# Nanobody variants against a bacterial thioesterase domain-containing protein

The target is a bacterial thioesterase domain-containing protein: MLTDKEKLKLLETHKPPCLDTLKGRATQLNSEKQTVIMEFDAVPEFCHSEAQIVQGGFITGMMDTCMAHLLIALLDFKFNPMSLDINVSFLAPAHPGILVAEAKILRIGKSIAFLSSTLSQGEKLVATSTSTIKLIPRL

The starting nanobody, numbered sequentially rather than by an antibody scheme: EVQLVESGGGLVQPGGSLTLSCAASGFDVENAIMAWYRQAPGKKRELVAFILLFGSAKYMDSVKGRFTISRDNAKNSVYLQMNSLRAEDTAVYYCAAHDLNTLRRSWGQGTLVTVSS

In silico complex, binder last:
């Protein structure tokens, strides 16, 4: 059985191309608490306006990726998660710099999982989300 | 009404330890990002540590490995365990909350930590 440290290394090895675009990485995994932390280096190119506010689509992508990474690691890299929905509440603006996503499991069924995530910048809560995710076995 | 009350500050020798406590009322600590800040004389208030809604903790580099933030939902309290204290840790320490419901930051009154021989 892989340790959390070994799983974090595998997440880096199997990272999807979109994670490079989002400038993100998984930094903490707690299999006992069923949580993961991902960090994202938001650049000015993620912003919508001259006020340098990170566009909501990038915020959504960061949390979506974080929930997917948690599932991949907790299910021992045996399933590809496919998001069926993502519901996001945007609570505060974010700016270029480090954004931190945290995800947890709400429920894992046989073929469907329910997750939630938060995104923060420093100690400021930027957004929250929930997602329903279909579990597709890897070949 | 939101209130944060810090305690546990005091005078300690270098290398010593202190535990700071923050009792919260008016909201549930499990529904907020809880943080400790500190402000040394003549310096800006700086973020020391915070604990995210699902329990993950983050620390400033200079305190990693020495300080531990924790949360007790049953006591509605947050703690900062400070070990291997140094003179540069001398500051007024403030508990802060960024509550999910109000989206505003609330502050405690602060507790003084002095690290001196």
């Amino acid at each position: 059985m892989l340790t959390d440290k070994e799983k974090l290394k595998l997440l880096e090895t199997h990272k999807p191309p979109c994670l490079d675009t989002l400038k993100g990485r998984a930094t903490q995994l707690n299999s006992e608490k069923q949580t993961v932390i991902m960090e994202f280096d938001a650049v000015p190119e993620f912003c919508h306006s001259e006020a340098q506010i990170v566009q909501g689509g990038f915020i959504t992508g960061m949390m979506d990726t974080c929930m997917a990474h948690l599932l991949i690691a907790l299910l021992d890299f045996k399933f590809n998660p496919m998001s069926l929905d993502i519901n996001v509440s945007f609570l505060a603006p974010a700016h270029p710099g480090i954004l931190v996503a945290e995800a947890k499991i709400l429920r894992i069924g046989k073929s469907i999982a329910f997750l939630s995530s938060t995104l923060s910048q420093g100690e400021k809560l930027v957004a929250t989300s929930t997602s329903t995710i279909k579990l597709i076995p890897r070949l | 009404e939101v209130q944060l009350v810090e305690s546990g500050g005091g005078l300690v020798q270098p290398g010593g330890s202190l535990t700071l406590s923050c009792a919260a009322s008016g909201f549930d600590v499990e529904n907020a990002i809880m943080a400790w800040y500190r402000q040394a004389p003549g310096k800006k208030r700086e973020l020391v540590a915070f604990i995210l809604l699902f329990g993950s903790a983050k620390y400033m580099d200079s305190v990693k490995g020495r300080f531990t933030i924790s949360r007790d939902n049953a006591k509605n309290s947050v703690y900062l365990q400070m070990n291997s204290l140094r003179a540069e840790d001398t500051a007024v320490y403030y508990c802060a909350a960024h509550d999910l419901n109000t989206l505003r930051r609330s502050w405690g009154q602060g507790t003084l930590v002095t690290v001196s021989s």

All structures and binding changes here are computational predictions, not measurements.

## Around the target's Glu102 and Glu123

The first design combines L52Q in CDR2 with R105P in CDR3, and it ranks lower than the start. Originally, Leu52 rests against target Glu102 and Arg105 forms a salt bridge with target Glu123. Glutamine is more polar than leucine, while proline removes the charge and restricts the backbone. Either could hurt, and the variant has no reliable modelled placement.

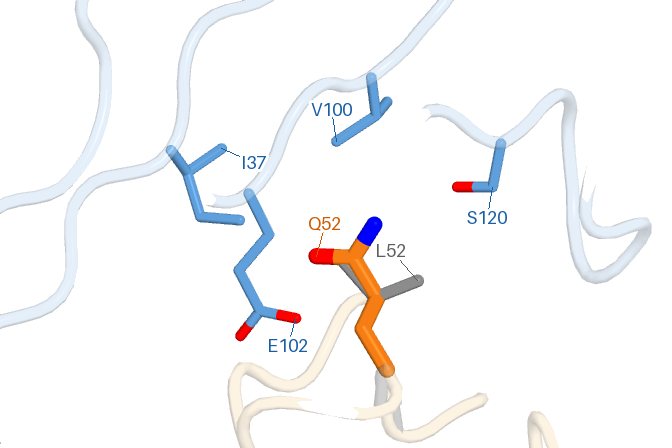
L52Q overlaid on the earlier pose, with the old side chain gray, the new one orange and target Ile37, Val100, Glu102 and Ser120 blue. Dashes in these pictures mark polar contacts in a single prediction; the text goes by what most predictions agree on, which may be fewer bonds.

I33V, in CDR1, underperforms the start in silico. Ile33 lies against target Glu123 and Leu125, and valine is one carbon shorter. It may fill that space less well in this background, although there is no dependable pose to check.

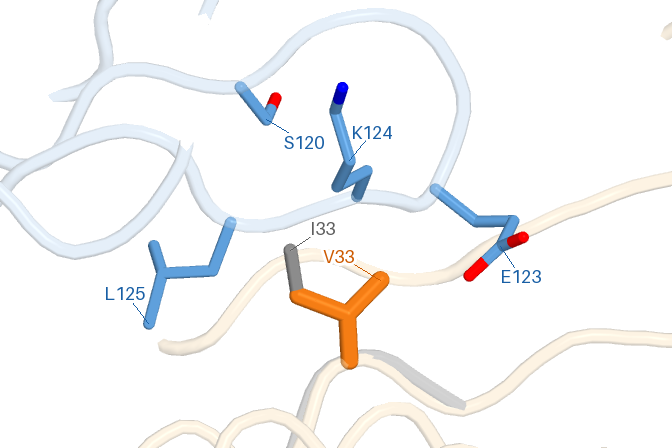
I33V placed on the earlier pose, near target Glu123, Lys124 and Leu125.

With G55H and R105K together, predicted binding is reduced. Gly55 in CDR2 hydrogen-bonds through its backbone to target Glu102, and histidine may crowd or strain that part of the loop. Lysine keeps Arg105's charge but has less reach toward target Glu123. The new geometry is uncertain, and neither edit can be blamed alone.

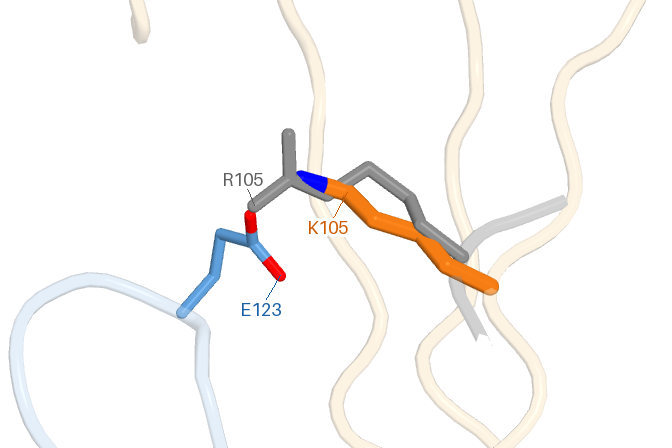
R105K overlaid on the earlier pose beside target Glu123.

Pairing F50H with K58V, both in CDR2, gives a design that outperforms the start in silico. Phe50 sits against the target's Gly122–Glu123 loop; His50 keeps the Gly122 contact and adds a hydrogen bond to its backbone, which a phenyl ring cannot offer. Val58 gives up lysine's salt bridge with target Glu39 and only grazes the surface.

The binder also loses His98's hydrogen bond to the target Glu123 backbone, along with packing by its own Leu100 and Leu103. The His50 bond may help offset these losses, but the two edits are not separated. Both carry forward in the best design so far.

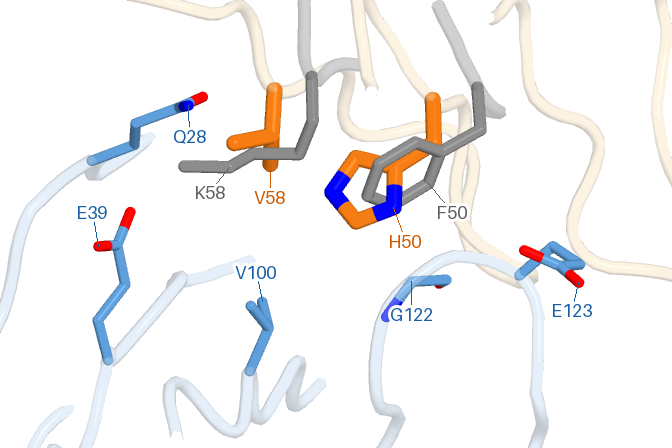
F50H and K58V with target Gln28, Glu39, Val100, Gly122 and Glu123.

## CDR2 on the target's strands

S56R ranks far lower than the best design so far. Ser56 nestles against target Ile37 and Glu102, hydrogen-bonding to the glutamate through both backbone and side chain. Arginine might look attractive beside an acid, but it is probably too long for a site that suits a small hydroxyl. No convincing complex emerges.

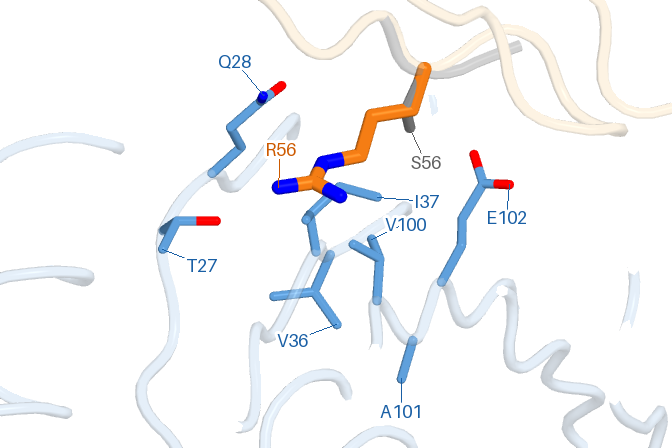
S56R superimposed on the earlier pose, among target Gln28, Ile37, Val100 and Glu102.

F54Y leaves predicted binding essentially unchanged. Either ring covers target residues 102–104 and 116–118, on two strands, and the backbone bond to target Glu102 persists. Tyrosine adds a hydrogen bond to target Ser116, and binder Leu100 and Leu103 regain their packing. The new bond may merely repay the cost of taking the hydroxyl out of water. Phe54 stays.

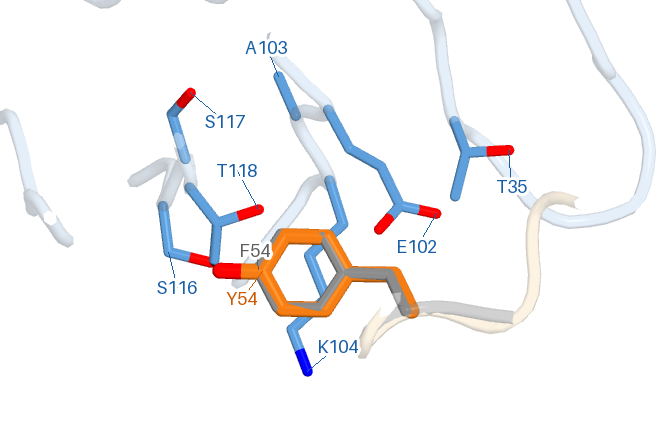
F54Y with target Glu102, Lys104, Ser116 and Thr118.

## CDR1 and the loops around it

I33V, now alongside His50 and Val58, improves predicted binding and is carried forward. Valine touches target Glu123 and Leu125 just as isoleucine does. The differences lie elsewhere: binder His50, Leu100 and Leu103 pick up packing on target Val100, Leu125 and Leu91, respectively. Since the same edit hurts the starting design, the smaller side chain plausibly helps the binder settle only once CDR2 has changed.

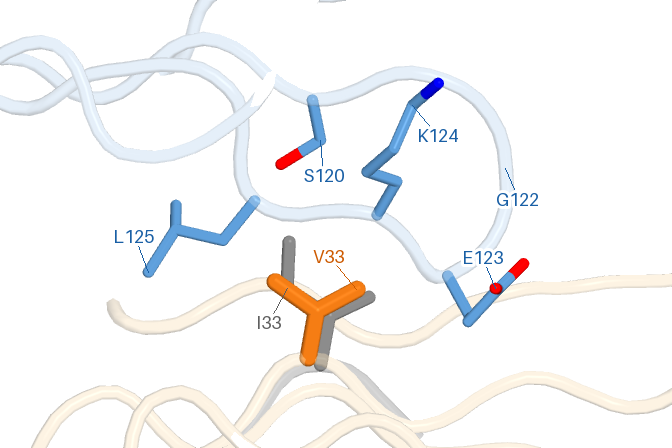
I33V beside target Gly122, Glu123 and Leu125.

V58S underperforms the best design so far by a wide margin in silico. With Val33 in place, Val58 leans on target Ile37, a natural pairing of two hydrophobic side chains. Small, polar serine would probably give that up, though the variant cannot be positioned with confidence.

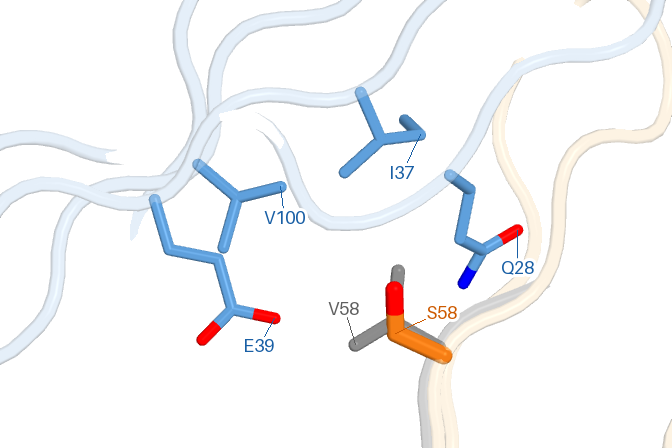
V58S mapped onto the earlier pose, near target Gln28, Ile37, Glu39 and Val100.

Predicted binding is sharply reduced by V33Y. Val33 fits against target Glu123 and Leu125, and tyrosine brings a much larger, rigid ring. Crowding is the likely cause, but the variant's own contacts are uncertain.

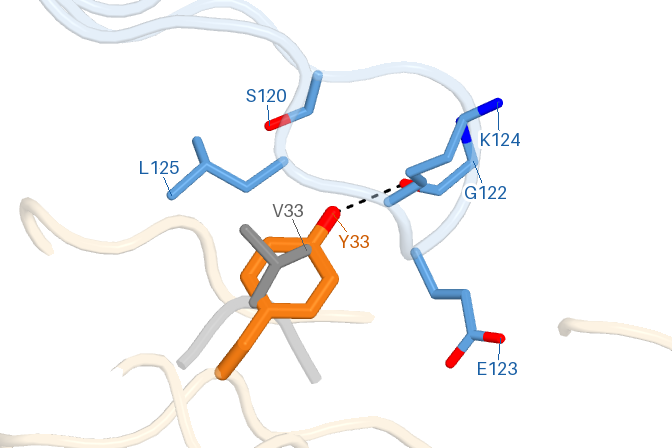
V33Y with target Ser120, Glu123 and Leu125.

Combining V33Y with H98F in CDR3 also ranks far lower. His98 lies along target residues 123–125 and hydrogen-bonds to the Leu125 backbone, which phenylalanine's side chain cannot do. There is no trustworthy pose, and because V33Y is so damaging alone, the cost of H98F remains unknown.

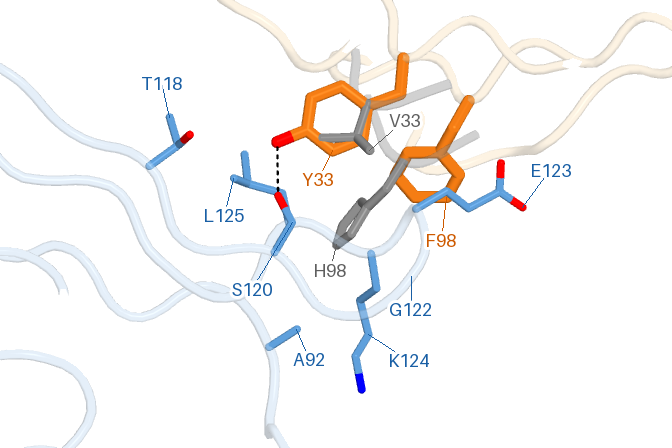
V33Y and H98F near target Glu123, Lys124 and Leu125.

The design with F54G and S56D heavily underperforms in silico. Glycine removes the ring spanning two target strands, and aspartate puts a negative charge where Ser56 bonds to the likewise negative target Glu102. Lost packing and repulsion are both plausible, with no reliable structure to distinguish them.

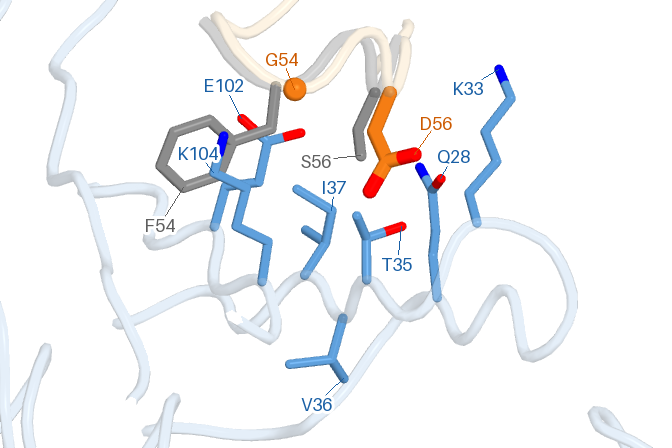
F54G and S56D overlaid on the earlier pose, with target Ile37, Glu102 and Lys104.

## Near the target's Glu123 and Leu125

L100K, in CDR3, ranks higher and becomes the best design so far. Leu100 packs against target Leu125, whereas Lys100 only brushes it and forms no salt bridge. The contacts do not explain the gain; lysine may simply suit a position that can face water.

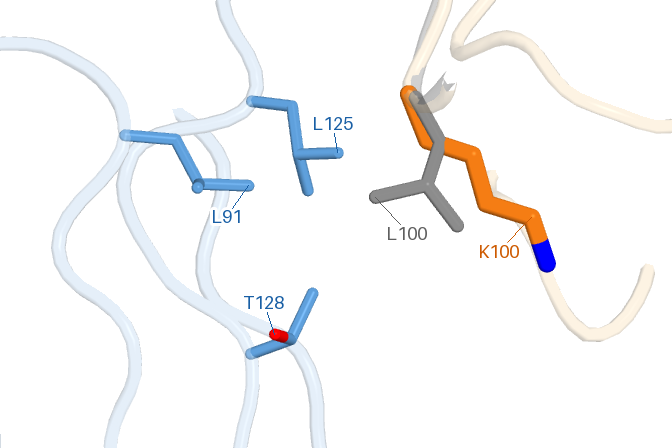
L100K with target Leu91, Leu125 and Thr128.

A35N in CDR1 plus A57Y in CDR2 greatly reduces predicted binding. Both positions keep their contacts, 35 with target Glu123 and 57 through its backbone with target Gln28. Binder Trp107 gains a contact with target Glu123, but binder Val33, Leu47 and His50 lose theirs with target Glu123, Gly122 and Val100, respectively. One or both larger side chains may be shifting the binder out of position.

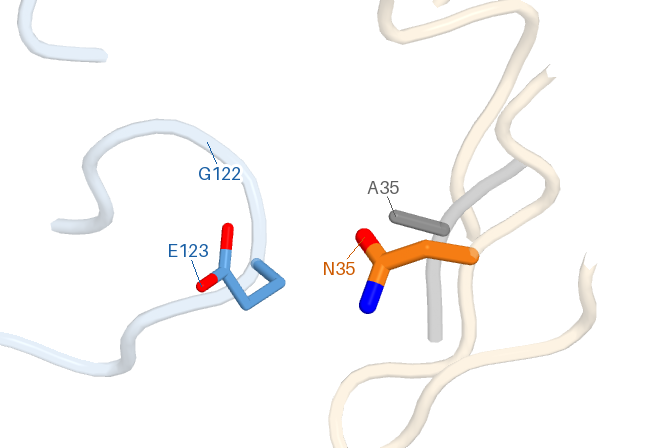
A35N beside target Gly122 and Glu123.

L53R ranks far below the best design so far. Leu53 covers target Thr118 and Leu125 and makes a backbone hydrogen bond to target Glu102; arginine retains only the Thr118 contact. Binder Gly55 also loses its bond to target Glu102, as does binder Tyr37 to the target Glu123 backbone. A long, charged side chain on this fairly nonpolar patch appears to disturb more than its own site.

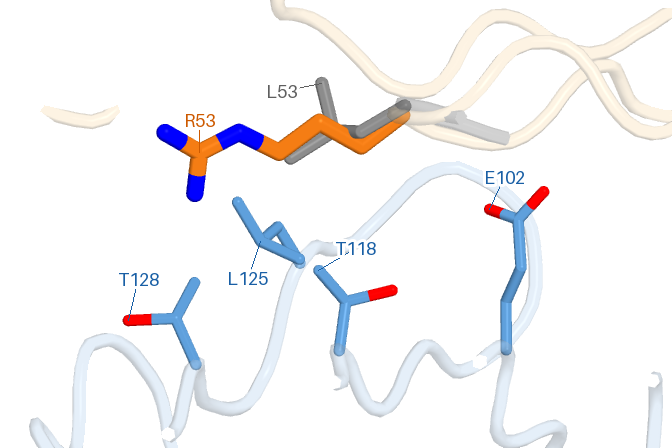
L53R among target Glu102, Thr118 and Leu125.

## Across the strands and the Glu123 loop

F54W underperforms in silico. Tryptophan touches the same target residues as phenylalanine, but binder Leu53 and Gly55 lose their backbone bonds to target Glu102, and Leu53 leaves target Thr118. Given that tyrosine is tolerated, the wider double ring seems to fit only at its neighbours' expense.

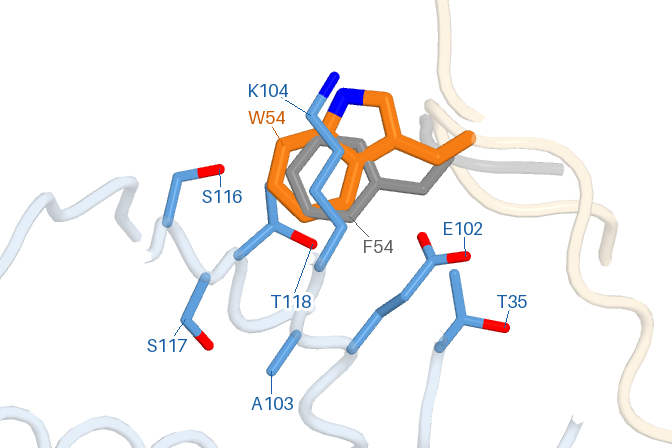
F54W with target Glu102, Lys104, Ser116 and Thr118.

Restoring isoleucine with V33I reduces predicted binding. Position 33 still touches target Glu123 and Leu125, but binder Val58 loses contact with target Ile37. This supports the idea that the preferred size at 33 depends on how CDR2 sits.

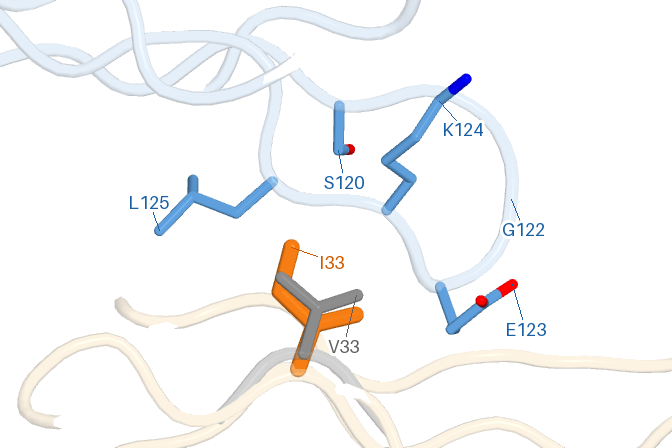
V33I near target Gly122, Glu123 and Leu125.

S56R together with A57L ranks much lower. Arginine again removes the hydroxyl that bonds to target Glu102. Ala57 reaches target Gln28 through its backbone, so leucine has no obvious contact to improve. The complex cannot be modelled reliably, and S56R alone could account for the drop.

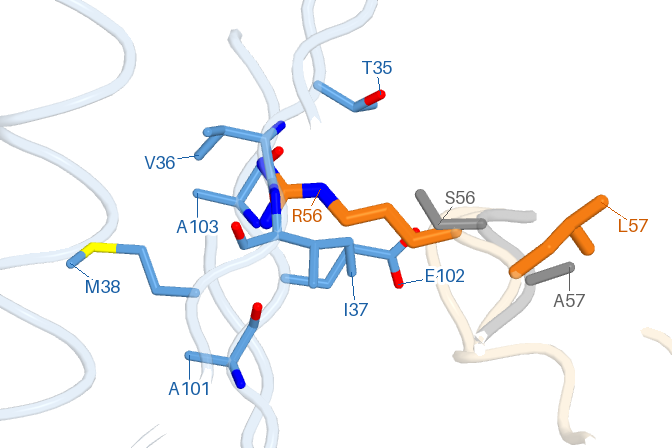
S56R and A57L placed on the earlier pose, near target Thr35, Ile37 and Glu102.

With A96R, at the base of CDR3, predicted binding is greatly reduced. Arginine keeps alanine's contact with target Glu123 and adds a salt bridge, but framework Tyr37 of the binder stops packing on that glutamate. Binder Arg105 already pairs with it, so a second arginine probably adds more crowding than useful attraction.

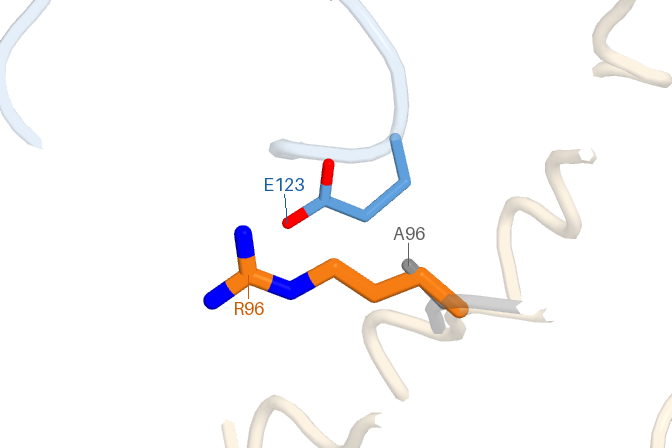
A96R beside target Glu123.

## The interface as a whole

The best design overall carries I33V, F50H, K58V and L100K. It ranks far higher than the start, and its interface is predicted with confidence.

Its sequence: EVQLVESGGGLVQPGGSLTLSCAASGFDVENAVMAWYRQAPGKKRELVAHILLFGSAVYMDSVKGRFTISRDNAKNSVYLQMNSLRAEDTAVYYCAAHDKNTLRRSWGQGTLVTVSS

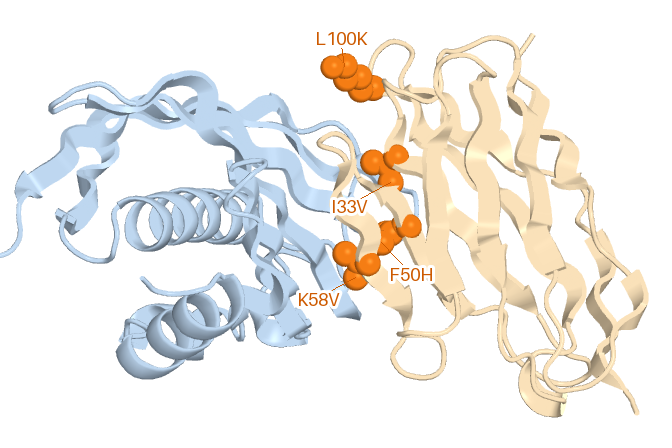
The whole final complex, with the target pale blue, the binder pale orange and the side chains that differ from the start as orange spheres.

The predictions favor a binder organized around two target glutamates. Target Glu102 takes backbone hydrogen bonds from binder residues 53–56. That stretch does best with hydrophobic leucine at 53, phenylalanine or tyrosine at 54 and a small hydroxyl at 56, with Gly55 and Ala57 retained. Valine at 58 supplies a hydrophobic partner for target Ile37.

Target Glu123 is surrounded by the binder's small Val33, Ala35 and Ala96, with Tyr37 providing hydrogen bonds and Arg105 the salt bridge. Histidines at 50 and 98 bond to the nearby target backbone, although neither is tested alone. Valine is preferred to isoleucine at 33 once His50 and Val58 are present, and lysine is preferred to leucine at 100.

The predictions argue against a bulky ring at 33, tryptophan at 54, serine at 58 and arginine at 53, 56 or 96. Even beside these acidic target residues, they favor close fit and intact backbone hydrogen bonds over extra positive charge in the middle of the interface.